# A nanobody against a putative quinol monooxygenase

How can a few protein loops grip a surface that mixes greasy side chains with charged ones? At this site, helices, strands and a loop present hydrocarbon, aromatic rings, carboxylates and an arginine close together. A binder has to cover the nonpolar parts without burying polar groups that are left with no partner.

The target is a putative quinol monooxygenase from Sphingomonadaceae, or possibly one domain of it. The binder is a nanobody, whose variable loops are CDR1, CDR2 and CDR3. All structures and binding changes here are computed, not measured.

Target sequence: MPDLQHGSIATLIEFTVDVARLDEFLAYMAEVAPGTRSFAGNLGFWTYADPENPAHVVHHVAWDSLASQLRYMEWRESTGVFDMIRSFIIEGPQLTYWQLTDIY

Starting nanobody: QVQLVESGGGVVQPGRSLRLSCAASGSISGIFNMGWYRQAPGKQRELVASILRHFGFENYADSVKGRFTISRDNSKNTMYLQMNSLKPEDTAVYYCYAESLDLDTLNSGRTYKYWGQGTQVTVSS

This is the structural model for those sequences.
């Protein structure tokens, strides 16, 4: 696991992609996800799928600060990656911010 | 500190159009979600439309889908609501809102909501 610590920031992004394009979406994510993991301040990137609906996913992205997360968001917007990701989505996304408090 | 100022409200006949504007100013770099709520007399404030800033994903209430369009002009820090095919049921005070990250409190994860003062839209013959 990346070095998460008290005060790290998590973003949770929940959405459903078009099931007919799920394989295409996963291939696109494999192409772009390394850029997220290598971006300054990234502490982790985990993806989850609903066991009953693999097109219903949650992306969990951890950051060392809100400033790093904001710089990342601006970068991805400017490169057109978010436009491409949006083209796959039929429901959502829902975006929430969380602070890591305890690690057991 | 985000300030939101709405404009473009008014009185129109059914079937006509209006375009609302919301100008954002202040510490706007943390804004991640923007949109419009409305409140009719005797009713609770309800979501009309929203847009996630960086994702560009638009959400609409079912009652306005196909008739209303939300958009942004990033160069002017202005958001718009194009309201077509207006109905008497659309009569309400329309509020611009924004959700922003708290960049002053390091790593809090805290977000704030900001509201405009509202603009009246009245659809009547």
């Amino acid at each position: 696991m990346p070095d998460l610590q008290h005060g790290s920031i998590a973003t949770l992004i929940e959405f459903t992609v078009d099931v007919a394009r799920l394989d295409e979406f996963l291939a696109y994510m494999a192409e772009v996800a390394p850029g997220t993991r290598s971006f300054a301040g990234n502490l982790g990137f985990w993806t989850y799928a609903d066991p009953e609906n693999p097109a219903h996913v949650v992306h969990h992205v951890a950051w060392d600060s809100l400033a790093s997360q904001l710089r990342y968001m601006e970068w991805r917007e400017s490169t057109g990656v978010f436009d491409m990701i949006r083209s796959f989505i039929i429901e959502g996304p829902q975006l929430t911010y969380w602070q890591l408090t305890d690690i057991y | 500190q985000v300030q939101l100022v709405e404009s473009g409200g008014g009185v129109v006949q059914p079937g006509r159009s209006l375009r609302l504007s919301c100008a954002a100013s202040g510490s706007i770099s943390g804004i991640f979600n923007m949109g419009w709520y409305r409140q009719a007399p005797g009713k609770q404030r309800e979501l009309v439309a929203s847009i996630l800033r960086h994702f560009g994903f638009e959400n609409y209430a079912d009652s306005v889908k196909g008739r209303f369009t939300i958009s942004r002009d990033n160069s002017k820090n202005t958001m718009y609501l194009q309201m077509n095919s207006l109905k008497p049921e659309d009569t309400a005070v329309y509020y611009c809102y924004a959700e922003s990250l708290d960049l002053d409190t390091l790593n809090s994860g805290r977000t704030y909501k900001y509201w405009g003062q509202g603009t009246q839209v009245t659809v009547s013959s």

Numbering runs sequentially along each chain, without an antibody scheme. Every mutation is in the nanobody. Each mutant is made from, and compared with, the template, meaning the best design so far. Its mutations are dropped unless it becomes the new template.

## CDR2 against the helices and loop

What does threonine in place of Leu52 do to binding?

Result: It greatly weakens predicted binding. In the template, Leu52 rests against the target's Pro93, a nonpolar pairing. The mutant has no reliable docked position, so its contacts cannot be read. Threonine is shorter and more polar, and may fill this space poorly.

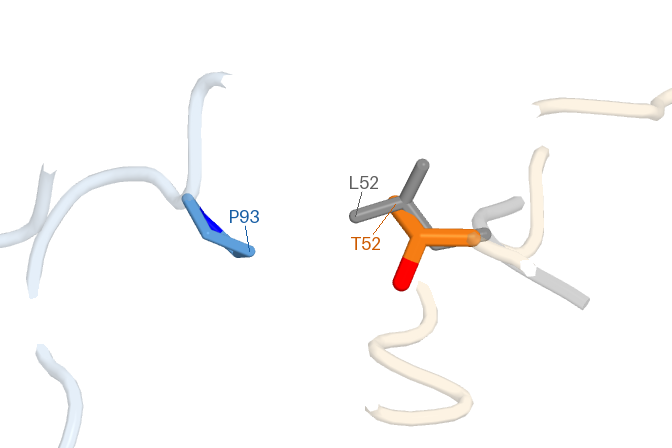
Threonine in place of Leu52 near Pro93, with the old side chain gray, the new one orange and the target's residues blue. The close-ups each come from a single predicted structure, whose polar contacts are dashed; the description keeps to bonds found in a majority of the models.

Would I regret ordering alanine in place of His54?

Result: Probably; predicted binding gets much worse. His54 lies against the target's Met73, Glu74, Glu77 and Phe82, and hydrogen-bonds to Glu77. The mutant cannot be placed with confidence. Alanine offers neither a ring to pack nor a side-chain hydrogen-bond donor, and both losses plausibly matter.

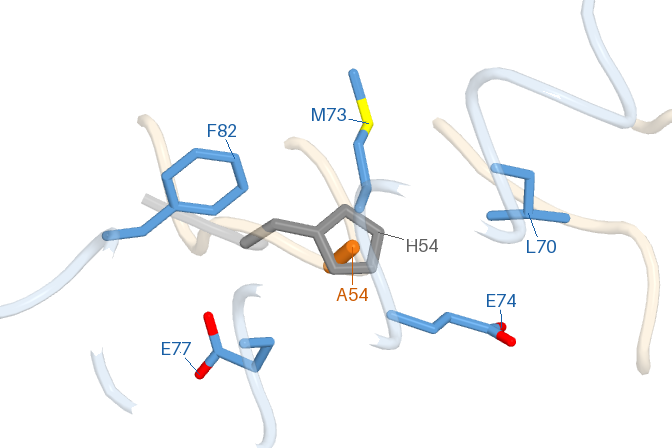
Alanine in place of His54, with the target's Met73, Glu74, Glu77 and Phe82.

How does aspartate in place of Gly56 affect the interaction with the target?

Result: It is predicted to loosen it. Gly56 only grazes the target's Arg86. Aspartate could in principle pair with that arginine, but no dependable complex emerges. The loop may need glycine's backbone freedom, or the new charge may sit too near the target's Glu77.

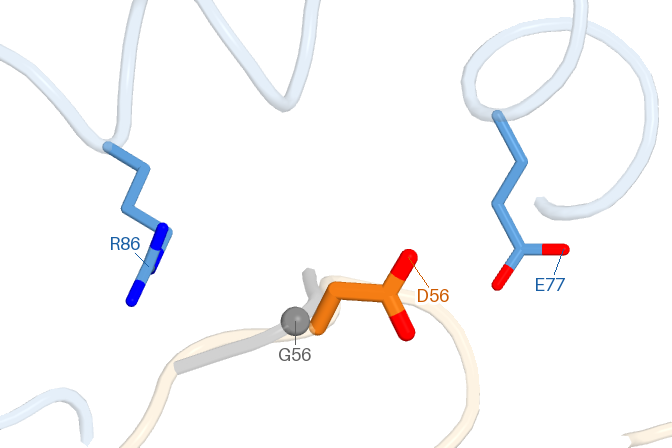
Aspartate in place of Gly56, with the target's Glu77 and Arg86.

## Across CDR3 and CDR2

Is lysine in place of Asn107 a neutral change?

Result: Yes, predicted binding is about the same, and the template stays. Asn107 hydrogen-bonds to the backbone of the target's Gly7, Asp64 and Leu66, touches Ile9 and Ser65, and bonds through its own backbone to Gln99. Lysine keeps no lasting contact. Meanwhile the binder's Phe55 trades the target's Met73 for Ile85, Ile89 and Pro93, which may offset the loss.

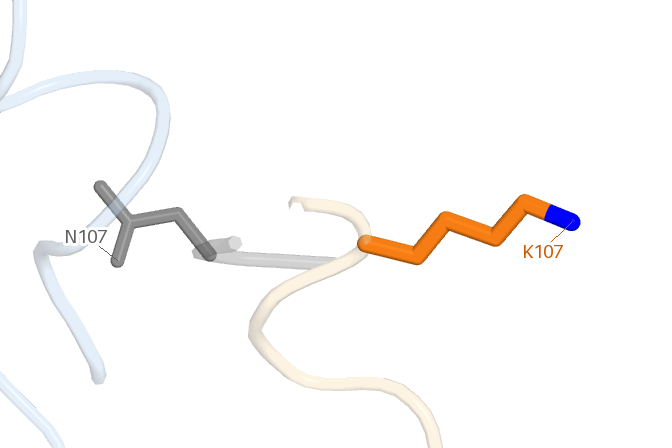
Lysine in place of Asn107, with the old binder laid onto the new pose and no target residue near enough to draw.

Would a mutant with valine in place of Phe55 and tyrosine in place of Asp102 bind less well than the template?

Result: Yes, far less well in the prediction. Phe55 nestles among the target's Ile13, Met73 and Phe82, with its backbone bonded to Arg86, while Asp102 merely brushes Leu66. The mutant's placement is uncertain. Shrinking a ring in so greasy a setting is the likelier cause, but neither mutation is tried alone.

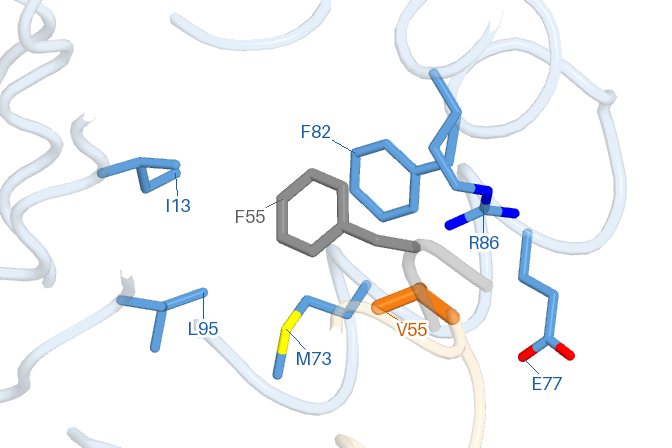
Valine in place of Phe55, with the target's Ile13, Met73, Phe82 and Arg86.

Does glycine in place of Leu106 disrupt association with the target?

Result: No, it is predicted to promote association, and this mutant becomes the template. Leu106 has no persistent target contact, and glycine only skims the target's Leu66. However, the binder's Leu103 now packs against Leu66, while its Leu52 eases off the target's Pro93. A more flexible CDR3 may be settling closer to the helix.

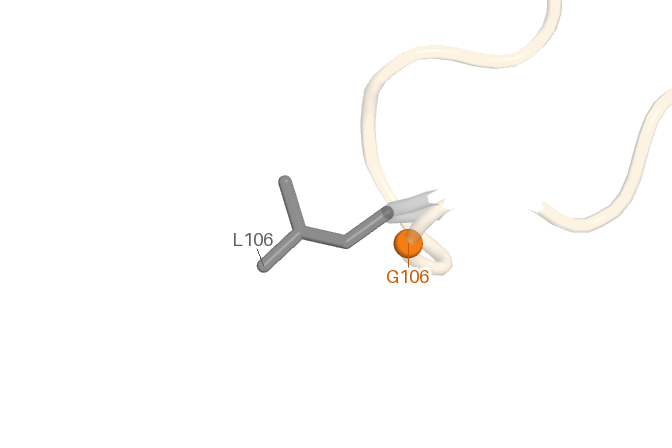
Glycine in place of Leu106, with no target residue near enough to draw.

## The Pro93 loop and the Leu70 helix

What does leucine in place of Phe57 do to binding?

Result: Predicted binding falls sharply against the Gly106 template. Phe57 spreads across the target's Arg86, Ile89, Gly92 and Pro93, whereas the mutant finds no convincing fit. Leucine is also nonpolar, so greasiness alone seems insufficient here. Its branched shape may suit the surface poorly.

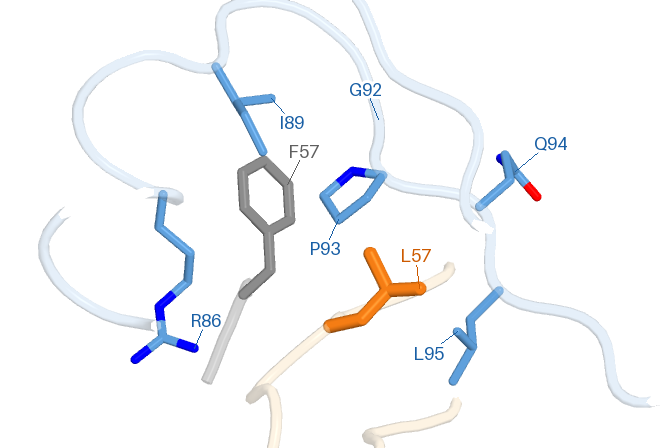
Leucine in place of Phe57, with the target's Arg86, Ile89, Gly92 and Pro93.

Would I regret ordering valine in place of Gly30 together with aspartate in place of Gly56?

Result: Probably; the predicted loss is large. Gly30 just reaches the target's Leu70, and Gly56 its Arg86. The mutant has no trustworthy bound structure. Replacing glycines restricts the backbone and adds bulk, which may distort these loops. Asp56 is already unfavorable alone on the earlier template, but valine's share is unknown.

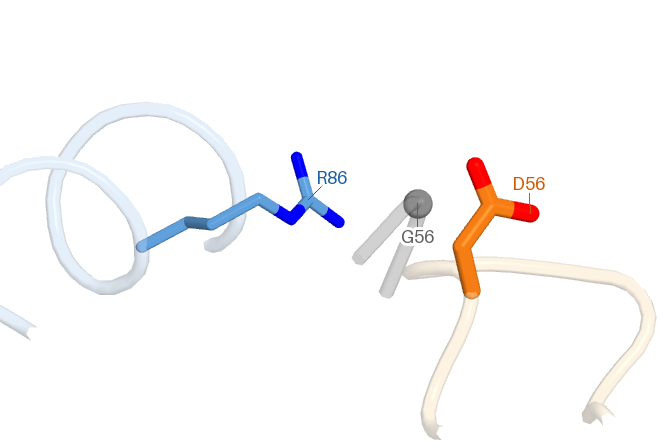
Aspartate in place of Gly56, with the target's Arg86.

How does proline in place of Ser29, with tyrosine in place of Phe57, affect the interaction?

Result: The modelled interaction loosens. Proline gives up serine's faint contact with the target's Leu70. Tyrosine stays on the target's Gly92 and Pro93 and hydrogen-bonds to the Gly92 backbone, but leaves Arg86 and Ile89. The binder's His54 also loses its bond to the target's Glu77. That may outweigh the new bond, though either mutation could be responsible.

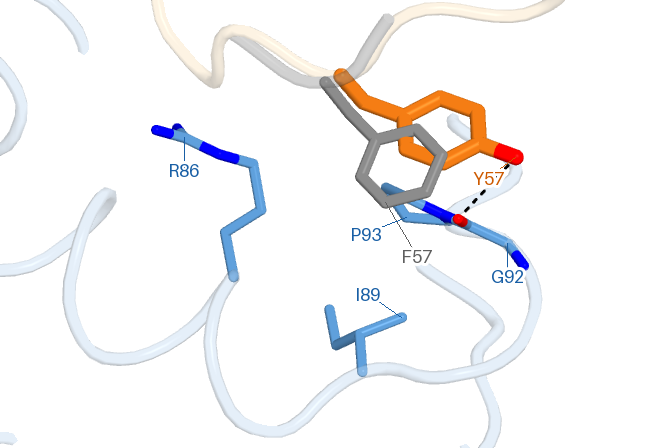
Tyrosine in place of Phe57, with the target's Arg86, Ile89, Gly92 and Pro93.

Is isoleucine in place of Phe32, with valine in place of Leu101, a neutral change?

Result: Yes, predicted binding holds about steady, and the template is unchanged. Ile32 meets the target's Tyr97, as Phe32 does. Val101 keeps the target's Leu66 but loses leucine's reach to Leu70 and Tyr97. This patch appears to tolerate smaller nonpolar side chains, at least in this combination.

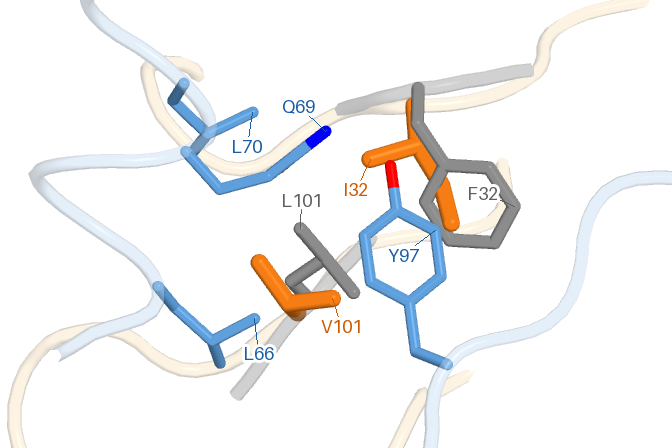
Isoleucine in place of Phe32 and valine in place of Leu101, with the target's Leu66, Leu70 and Tyr97.

## CDR2 beside Pro93 and Glu77

Would the mutant with arginine in place of Leu52 bind less well than the template?

Result: Yes, it is predicted to bind far less well, and it has no well-defined docking. Leu52 now makes only marginal contact with the target's Pro93, too little to explain the drop. A long, charged side chain may crowd this nonpolar spot or unsettle CDR2.

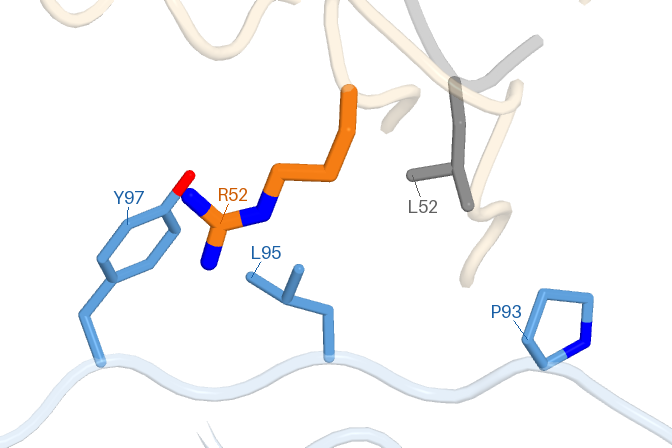
Arginine in place of Leu52, with the target's Pro93, Leu95 and Tyr97.

Does asparagine in place of Leu52, with aspartate in place of Ser108, disrupt association?

Result: Yes, predicted association is badly disrupted, leaving no reliable complex. Leu52 and Ser108 lightly touch the target's Pro93 and Gln99, respectively. The two effects cannot be separated, but threonine, arginine and asparagine at 52 are all more polar than leucine, and all accompany large losses.

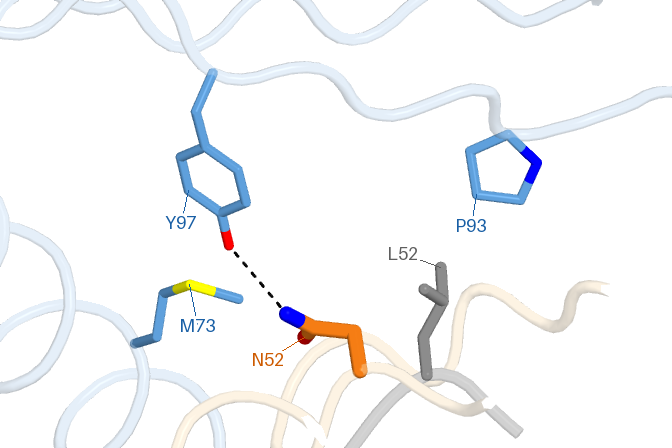
Asparagine in place of Leu52, with the target's Met73, Pro93 and Tyr97.

What does arginine in place of His54 do to binding?

Result: It weakens predicted binding greatly. His54 sits against the target's Met73, Glu74 and Glu77 and hydrogen-bonds to Glu77. Arginine looks like a natural partner for glutamates, yet the mutant cannot be docked confidently. A compact ring may fit where a long, flexible cation does not.

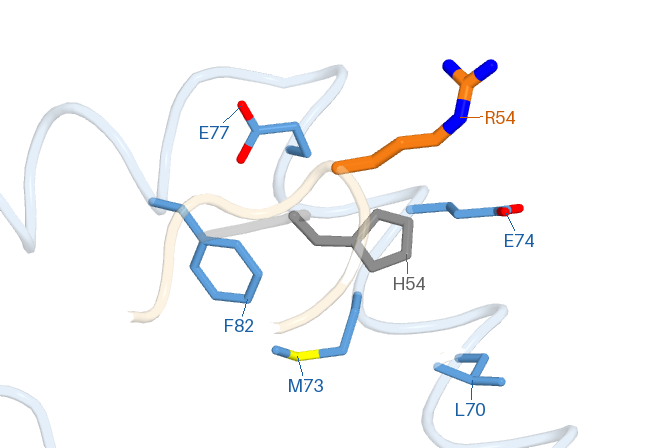
Arginine in place of His54, with the target's Met73, Glu74, Glu77 and Phe82.

Would I regret ordering phenylalanine in place of His54?

Result: Probably; predicted binding gets worse. Phenylalanine keeps histidine's neighbors on the target and adds Leu70 and Phe82, and the binder's Arg53 gains a salt bridge to the target's Glu74. But this ring cannot hydrogen-bond to Glu77. Since alanine and arginine fare worse still, a ring seems to help, and one that donates a hydrogen bond seems best.

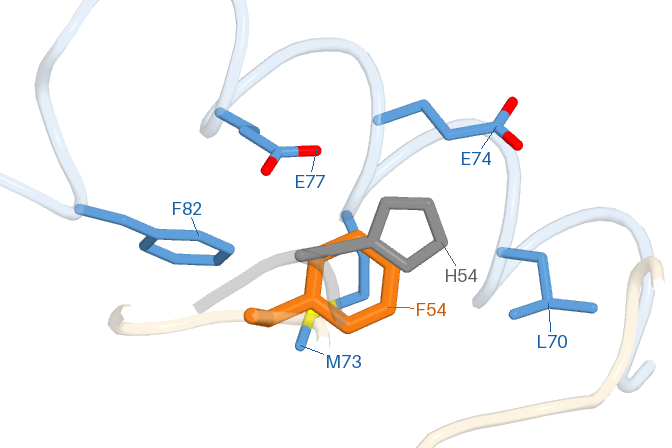
Phenylalanine in place of His54, with the target's Leu70, Met73, Glu74, Glu77 and Phe82.

## CDR3 beside Gln99

How does glycine in place of Asn107 affect the interaction?

Result: It is expected to loosen it. Glycine retains the backbone bond to the target's Gln99, but loses asparagine's bonds to the Gly7, Asp64 and Leu66 backbone and its packing on Gly7, Ile9 and Ser65. Those losses are probably not the whole story, since lysine is tolerated on the earlier template. A glycine next to the binder's Gly106 may leave CDR3 too floppy.

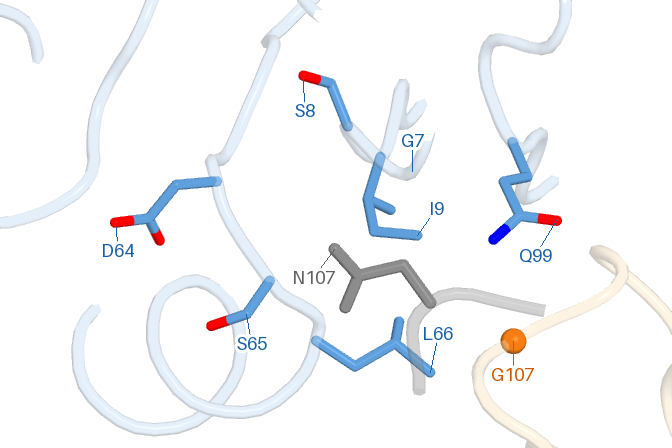
Glycine in place of Asn107, with the target's Gly7, Ile9, Asp64, Ser65, Leu66 and Gln99.

Is glycine in place of Ser108 a neutral change?

Result: No, it is predicted to be detrimental. Serine grazes the target's Gln99, and glycine grazes Ile9 and Gln99. The larger change is next door, where the binder's Asn107 loses its packing on Ile9 and its bonds to the target's Gly7 and Asp64 backbone. Ser108 may help hold the loop in shape.

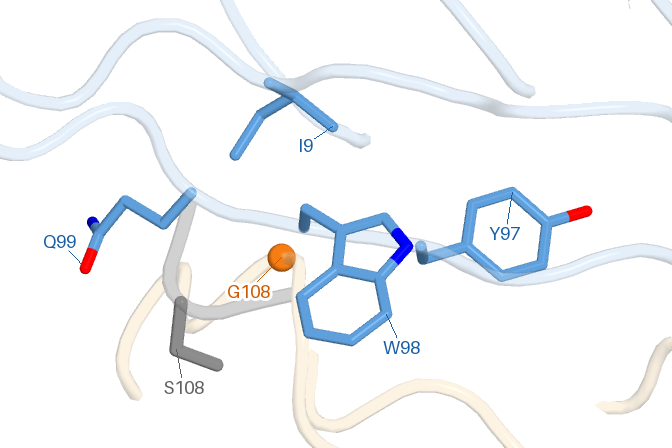
Glycine in place of Ser108, with the old binder laid onto the new pose and the target's Ile9, Tyr97, Trp98 and Gln99.

## The Tyr97 strand and the Pro93 loop

Would a mutant with tryptophan in place of Phe32 and serine in place of Asp102 bind less well than the template?

Result: Yes, much less well by prediction, with no credible bound arrangement. Phe32 leans on the target's Tyr97, and Asp102 hardly reaches Leu66. Tryptophan may be too bulky, but both mutants that replace Asp102 fare badly, so that residue may matter too.

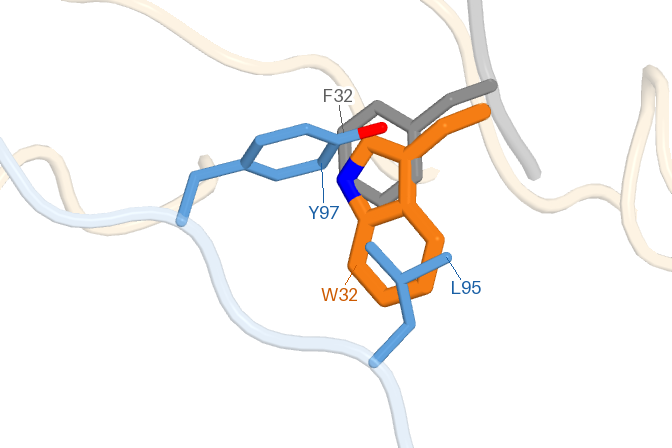
Tryptophan in place of Phe32, with the target's Leu95 and Tyr97.

Does serine in place of Phe57 disrupt association?

Result: No, predicted association improves, and Ser57 joins Gly106 in the template. Serine keeps the target's Pro93 while giving up Arg86, Ile89 and Gly92. The contacts do not explain the gain. A small polar residue may suit this edge, but leucine's large loss shows that simply removing the ring is not enough.

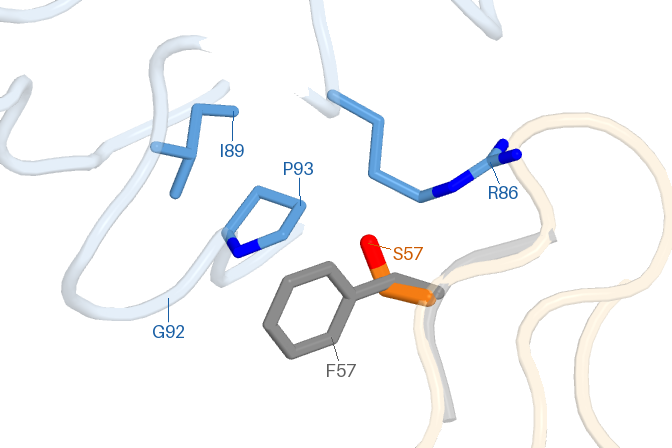
Serine in place of Phe57, with the target's Arg86, Ile89, Gly92 and Pro93.

What does glutamine in place of Ser57, with leucine in place of Gly109, do to binding?

Result: The pair strengthens predicted binding, and both mutations are kept. Gln57 adds the target's Gly92 to serine's contact with Pro93. Gly109 only skims the target's Ile9 and Tyr97, whereas leucine packs against Ile9, Leu66, Tyr97, Trp98 and Gln99 and makes a backbone bond to Gln99. The binder's His54 gains the target's Phe82, and its Phe55 trades packing on Ile85, Arg86 and Ile89 for Leu95. Filling a largely nonpolar patch is an attractive explanation, but neither mutation is isolated.

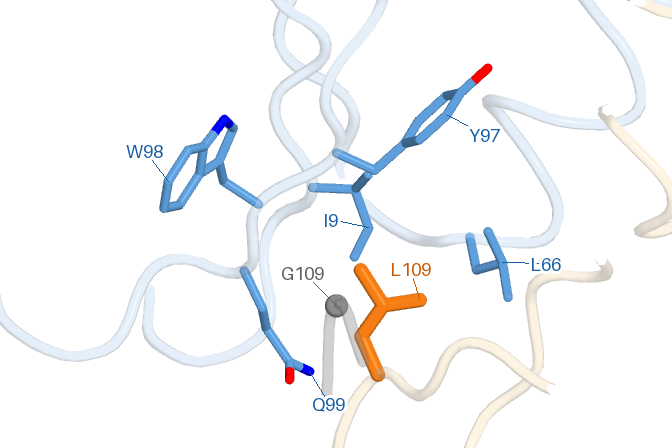
Leucine in place of Gly109, with the target's Ile9, Leu66, Tyr97, Trp98 and Gln99.

## The whole interface

This last template is the best design overall, carrying Gln57, Gly106 and Leu109. It is predicted to bind far better than the starting nanobody, with a confidently modelled interface.

Final nanobody: QVQLVESGGGVVQPGRSLRLSCAASGSISGIFNMGWYRQAPGKQRELVASILRHFGQENYADSVKGRFTISRDNSKNTMYLQMNSLKPEDTAVYYCYAESLDLDTGNSLRTYKYWGQGTQVTVSS

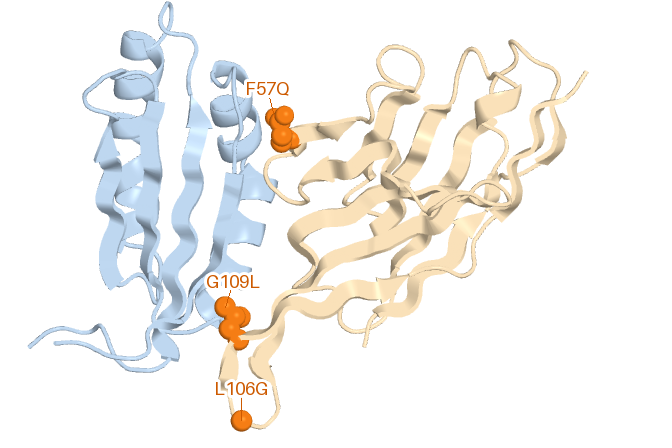
The whole final complex, with the target pale blue, the binder pale orange and side chains that differ from the start as orange spheres.

What does this target want from a binder? In CDR2, the predictions favor histidine at 54, packed against the target's Met73 and Phe82 and hydrogen-bonded to Glu77. They also favor leucine at 52, glycine at 56 and, less certainly, phenylalanine at 55 against the target's Ile13, Phe82, Pro93 and Leu95. Position 57 does well with serine, or with glutamine alongside Leu109. In the final model, the binder's Arg53 pairs with the target's Glu74, and its framework residues Arg72 and Asn74 engage Glu77, though none is tested by mutation.

Around the target's Ile9, Leu66 and Tyr97, the predictions favor moderately sized nonpolar side chains at binder positions 32, 101, 103 and 109. The backbone at 107 and 109 bonds to the target's Gln99, and glycine is favored at 106.

The predictions argue against polar or charged residues at 52, replacing His54, aspartate at 56, leucine at 57, and glycine at 107 or 108 once Gly106 is present. Shrinking Phe55, enlarging Phe32 and replacing Asp102 also look risky, though that evidence comes only from double mutants.